The target is a DUF4375 domain-containing protein from Streptomycetaceae.

Target sequence: MSFRGYWVVMPVPVDVVADVAPVFTPLIDAQAAAGREGLERWRHESPGRPDVTELHDLAAPYLLDDHLDVLFGIWGTHEAAGTFLESSCRKGYPAVGLAHALRAERFLALPGWFGHFVLTPQEVRATLPAVQAALDLTPDQRSTVEQRLYDILDEVSEEDAAALLDDLVPVWRRAAATGQGLIGAQAVPC

Starting minibinder: SEEREIFFGVMRAARKFLKNVKENGLSGEGEEEAKQQLFRDLEEVREEAEDKELFRRIVIDIFF

All structures here are predicted, and every binding outcome is computed from them rather than measured.

The first variant changes binder Arg4 to Pro, in helix 1, and predicted affinity decreases. Neither it nor the starting design settles into a reliable position on the target, so contacts cannot explain the difference.

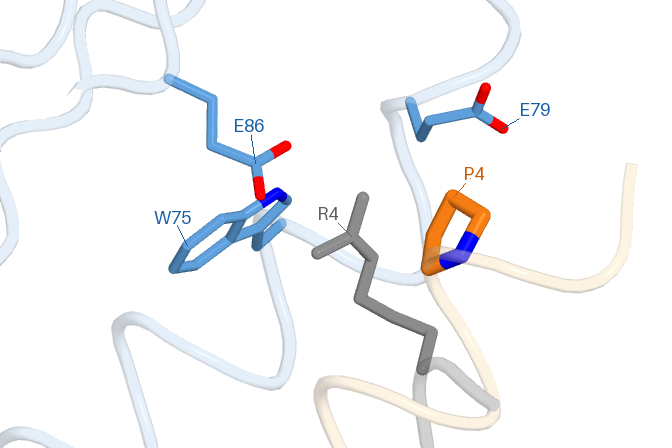
Binder Arg4 to Pro near target Trp75, Glu79 and Glu86, with the old side chain gray, the new one orange and target residues blue. These views use one predicted model apiece and draw its polar contacts as dashes; the description keeps to bonds found in a majority of the models.

Pairing binder Arg4 to Gln with Phe64 to Ala, at the binder's tail, makes the modelled interface deteriorate. The placement remains uncertain, and the effects of the substitutions cannot be separated.

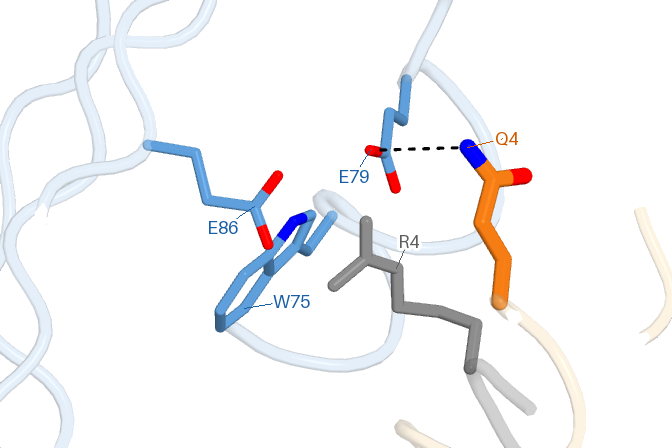
Binder Arg4 to Gln, with target Trp75, Glu79 and Glu86.

With binder Phe7 to Tyr, also in helix 1, predicted affinity decreases. The ring gains a hydroxyl, but there is no dependable model of what that group meets.

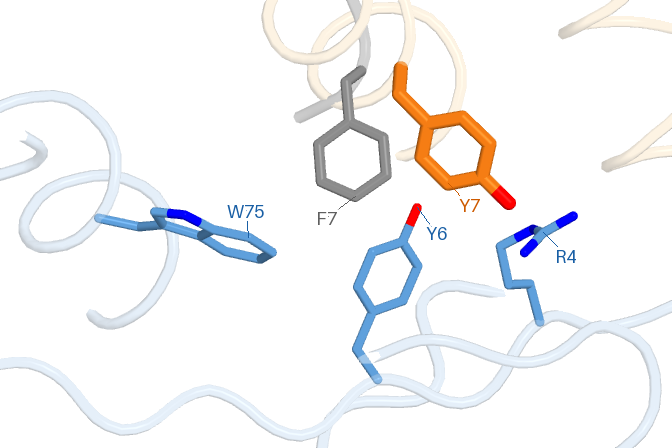
Binder Phe7 to Tyr beside target Arg4, Tyr6 and Trp75.

Changing binder Arg15 to Ile, further along helix 1, improves the modelled interface greatly. The binder now takes a well-defined position, with Ile15 against target Leu68. A compact hydrophobic side chain probably suits that leucine better than a long, charged one. This becomes the running best.

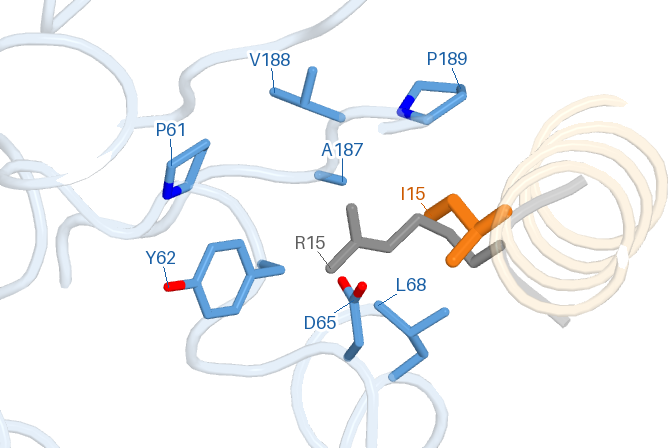
Binder Arg15 to Ile among target Asp65, Leu68, Ala187, Val188 and Pro189.

On that background, binder Arg4 to Val sharply decreases predicted affinity. In the running best, the arginine lies against target Glu79 and forms salt bridges with Glu79 and Glu86. Valine has neither the reach nor the charge for this acidic patch, which may be why the binder loses its defined position.

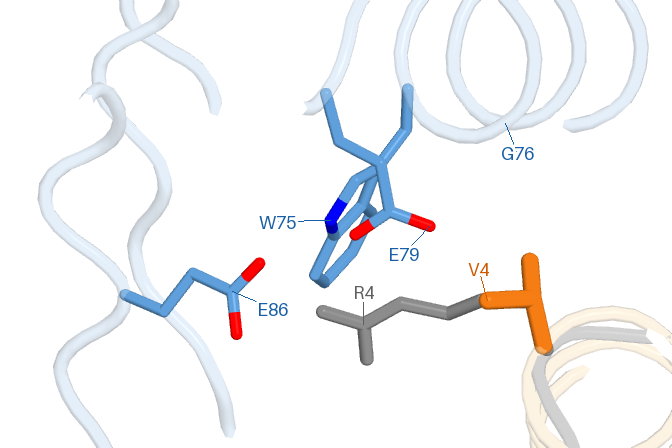
Binder Arg4 to Val, overlaid on the earlier pose near target Glu79 and Glu86.

When binder Arg4 to Trp comes with Asp61 to Glu in helix 3, the modelled interface deteriorates badly. Asp61 had formed a salt bridge and a backbone hydrogen bond with the target's own Arg4, and the variant cannot be placed reliably. Losing the binder's arginine could be enough, given the valine result, but neither substitution is tested alone.

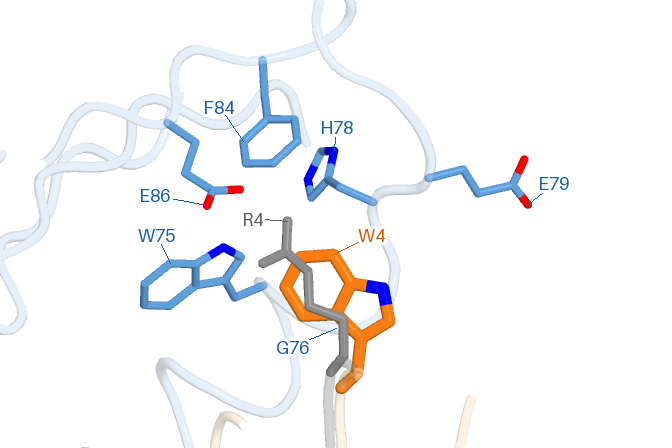
Binder Arg4 to Trp, with target Trp75, Glu79, Phe84 and Glu86.

Binder Phe7 to Val plus Ala14 to Met, both in helix 1, brings a large decrease in predicted affinity. Phe7 had rested against target Tyr6 and Trp75, while Ala14 just grazed Pro189. The binder now sits differently, with Val7 against target Arg4 and Tyr6, and Met14 against Phe72 and Pro189. Either the lost ring or the added bulk could drive the shift.

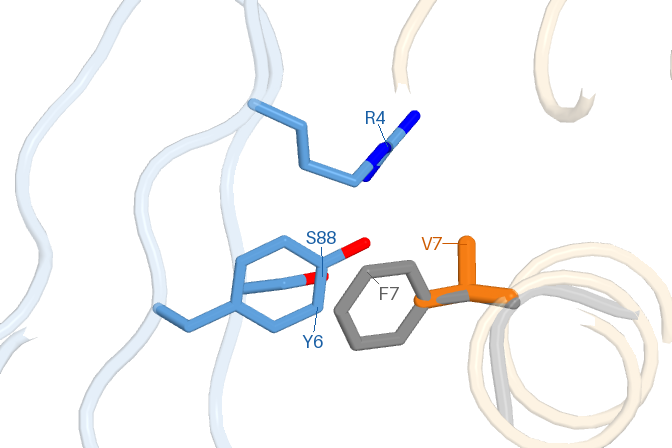
Binder Phe7 to Val near target Arg4, Tyr6 and Ser88, with the old binder overlaid on the new pose.

Substituting binder Ile62 to Thr, in helix 3, makes the modelled interface deteriorate. A faint contact with target Arg4 gives way to equally faint ones with Ser2 and Cys190, and binder Asp61 loses its backbone hydrogen bond to target Arg4. The cost may come from disturbing this neighbour.

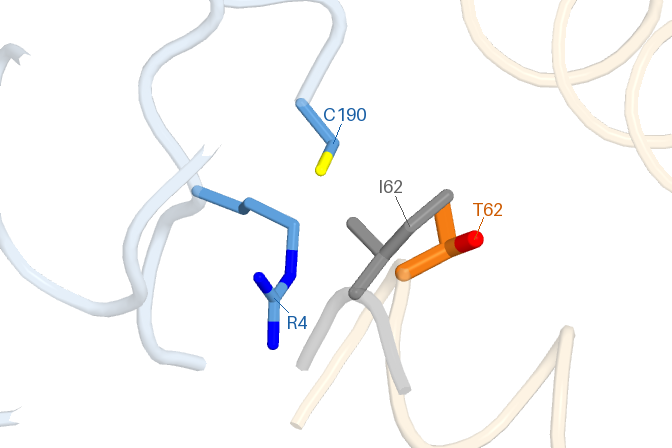
Binder Ile62 to Thr beside target Arg4 and Cys190.

For binder Ile15 to Phe, predicted affinity decreases steeply. The ring still meets target Leu68, but the backbone hydrogen bond from binder Asp61 to target Arg4 disappears. Phenylalanine may be too bulky here, nudging the binder enough to affect a distant contact.

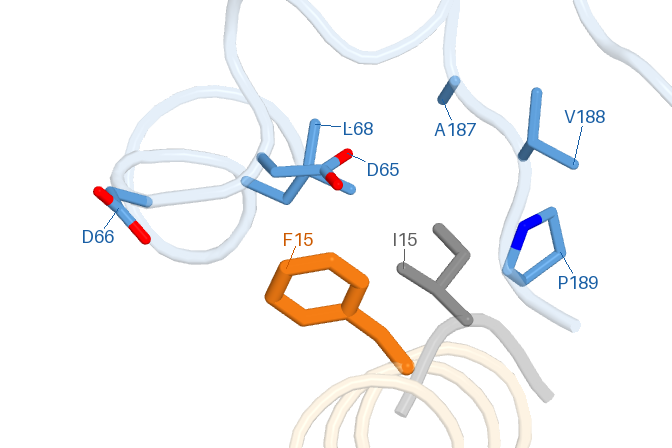
Binder Ile15 to Phe, with target Asp65, Leu68 and Pro189.

Binder Ile15 to Thr also decreases predicted affinity, though less severely. Threonine keeps the contact with target Leu68 and adds Asp65, while binder Asp61 gains packing against target Arg4. The added contacts do not explain the loss; more likely, the smaller, polar side chain covers the leucine less well.

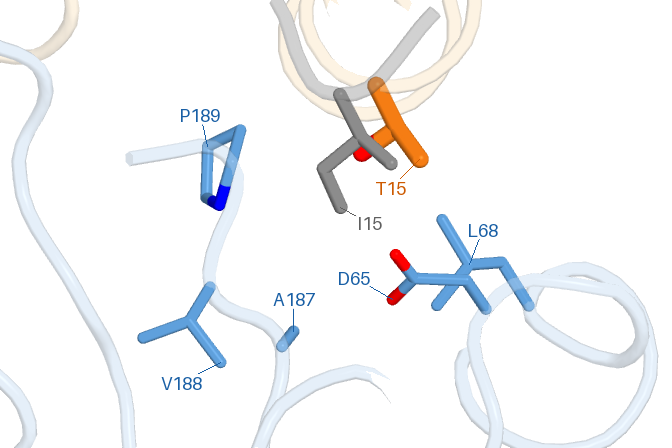
Binder Ile15 to Thr near target Asp65, Leu68 and Val188.

Changing binder Asp61 to Pro causes the modelled interface to deteriorate. The backbone hydrogen bond to target Arg4 survives, but the salt bridge is gone. That suggests the negative charge is useful, although proline could also strain helix 3.

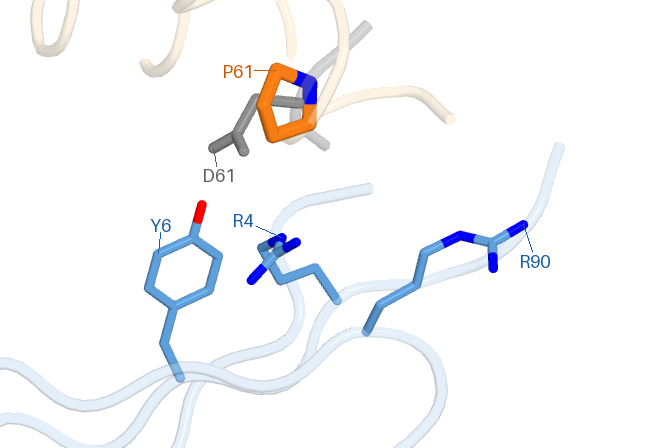
Binder Asp61 to Pro beside target Arg4, Tyr6 and Arg90.

The next variant combines binder Arg4 to Val with Lys22 to Val, and predicted affinity decreases greatly. Lys22, in helix 1, had no consistent partner, whereas Arg4 paired with target Glu79 and Glu86. No clear binding position remains. Arg4 to Val does this by itself, so the result says little about position 22.

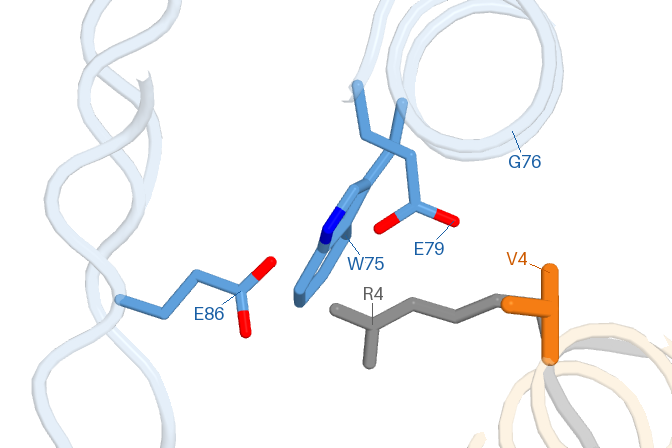
Binder Arg4 to Val, superimposed on the earlier pose with target Trp75, Glu79 and Glu86.

With binder Phe17 to Ile, in helix 1, the modelled interface deteriorates. Neither side chain consistently touches the target, so contacts offer no explanation. The ring might help support the binder's own fold.

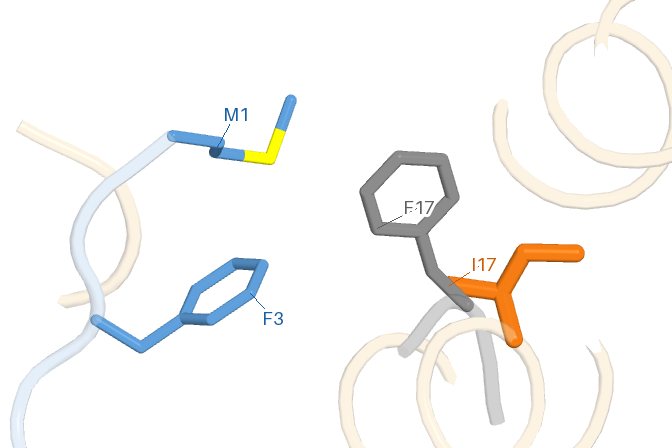
Binder Phe17 to Ile near target Met1 and Phe3.

Binder Phe8 to Val produces a large decrease in predicted affinity. From helix 1, Phe8 had lain across Phe72, Trp75 and Gly76 of a target helix, and the variant has no reliable placement. Glycine leaves room beside those aromatic residues that a ring can plausibly fill and valine cannot.

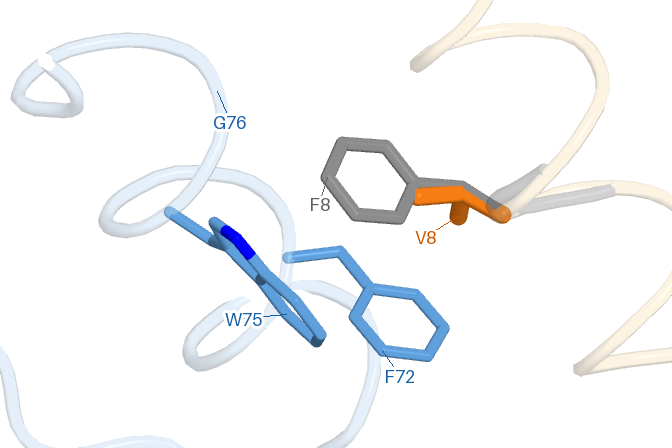
Binder Phe8 to Val, overlaid on the earlier pose with target Phe72, Trp75 and Gly76.

With binder Ile62 to Met, predicted affinity decreases. The light touch on target Arg4 is exchanged for glancing contacts with Tyr6 and Cys190, and binder Phe8 no longer lies against target Phe72. As with threonine at this position, a contact elsewhere is lost, which suggests that isoleucine helps keep the binder seated.

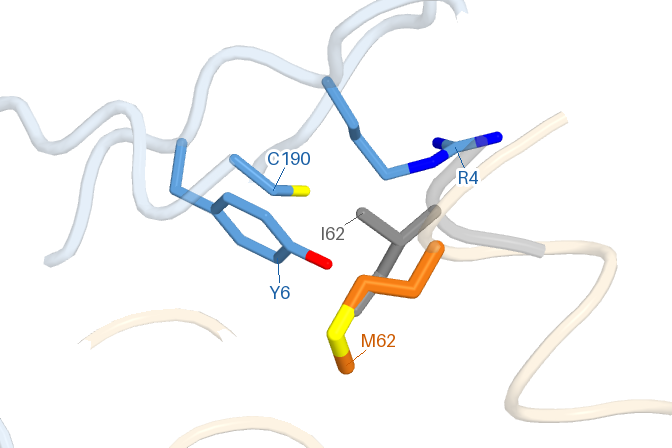
Binder Ile62 to Met near target Arg4, Tyr6 and Cys190.

When binder Phe8 to Pro is combined with Phe17 to Leu, the modelled interface deteriorates severely. The ring that meets target Phe72, Trp75 and Gly76 in the running best is again missing, and the binder's position is again uncertain. Proline may also distort helix 1, and a cost at position 17 cannot be excluded.

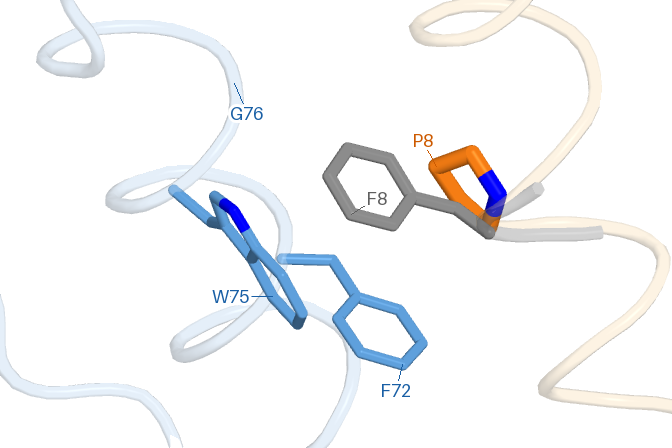
Binder Phe8 to Pro, superimposed on the earlier pose beside target Phe72, Trp75 and Gly76.

Binder Leu18 to Thr, in helix 1, increases predicted affinity. Leucine only brushes target Pro189, whereas threonine nestles against Phe3, Pro189 and Cys190 and makes a hydrogen bond to the Cys190 backbone. A shorter side chain with a hydroxyl seems to suit this spot, where the two ends of the target chain meet. This variant, which retains Ile15, becomes the running best.

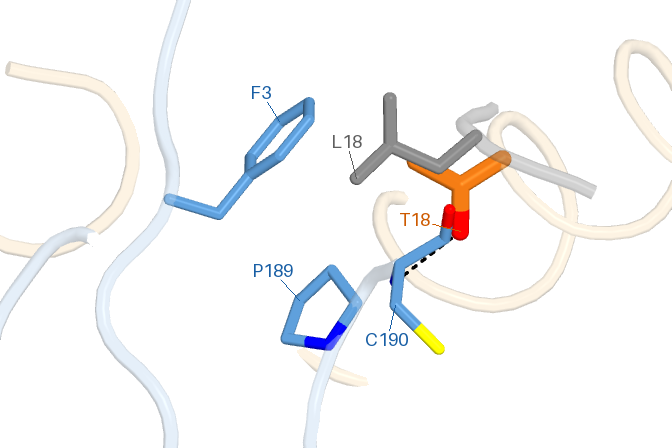
Binder Leu18 to Thr, with target Phe3, Pro189 and Cys190.

Adding binder Lys22 to Arg together with Phe63 to Val, the latter in helix 3, improves the modelled interface. Where lysine has no consistent partner, Arg22 rests against target Tyr62 and forms a salt bridge with Asp65. Val63 keeps the phenylalanine's contacts with target Met1 and Phe3, and its backbone gains a hydrogen bond to that of target Ser2. Elsewhere, binder Phe17 and Lys35 now meet target Met1, and binder Ile60 makes a backbone hydrogen bond to target Arg90. Arginine's longer reach may help, and the smaller valine may let the backbones draw closer, but neither substitution can be credited alone. Both join the running best.

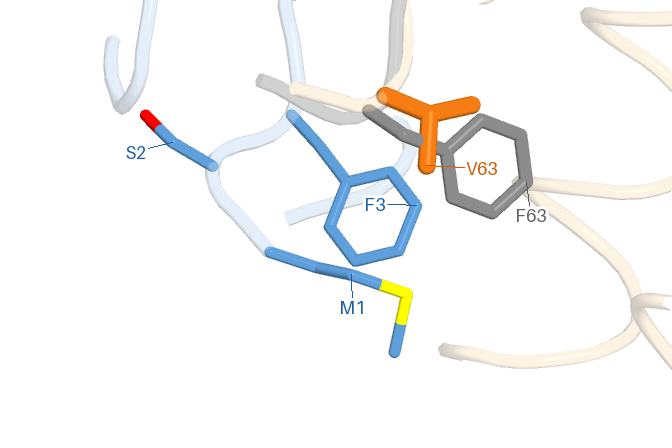
Binder Phe63 to Val beside target Met1, Ser2 and Phe3.

The best design overall carries Arg15 to Ile, Leu18 to Thr, Lys22 to Arg and Phe63 to Val. Its modelled interface is well defined and greatly improved over the start.

Final sequence: SEEREIFFGVMRAAIKFTKNVRENGLSGEGEEEAKQQLFRDLEEVREEAEDKELFRRIVIDIVF

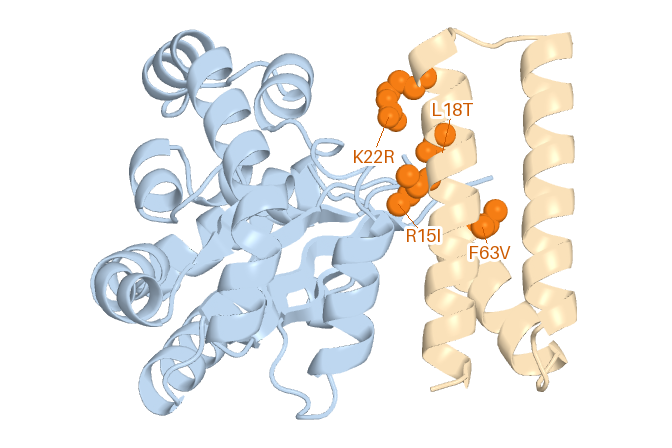
The final complex, with the target pale blue, the binder pale orange and the side chains that differ from the start as orange spheres.

For this target, the predictions favor a binder whose helix 1 presents a hydrophobic face with positive charges along it. In the final model, binder Phe7, Phe8 and Met11 together cover target Tyr6, Phe72 and Trp75, and phenylalanine is the preferred choice among those tried at positions 7 and 8. Binder position 15 does best with a medium-sized hydrophobic residue, isoleucine, between target Leu68 and the stretch from Ala187 to Pro189. At position 18, compact threonine is favored against target Phe3, Pro189 and Cys190. Its hydrogen bond does not appear in the final model, so fit may matter more than the hydroxyl.

The predictions also favor matched charges, most clearly binder Arg4 with target Glu79 and Glu86, and binder Asp61 with target Arg4. Binder Arg12, Lys19 and Arg22 pair with target Asp69, Asp66 and Asp65 respectively, although none is tested alone. At the end of helix 3, binder Ile62 and Val63 form backbone hydrogen bonds with the start of the target chain, close to where binder Phe17 meets target Met1 and Phe3.

The binder substitutions to avoid, on these predictions, are those that remove the charge at position 4 or 61, take the ring from position 8 or 17, put a charged, polar or bulky aromatic residue at position 15, or exchange Ile62 for threonine or methionine.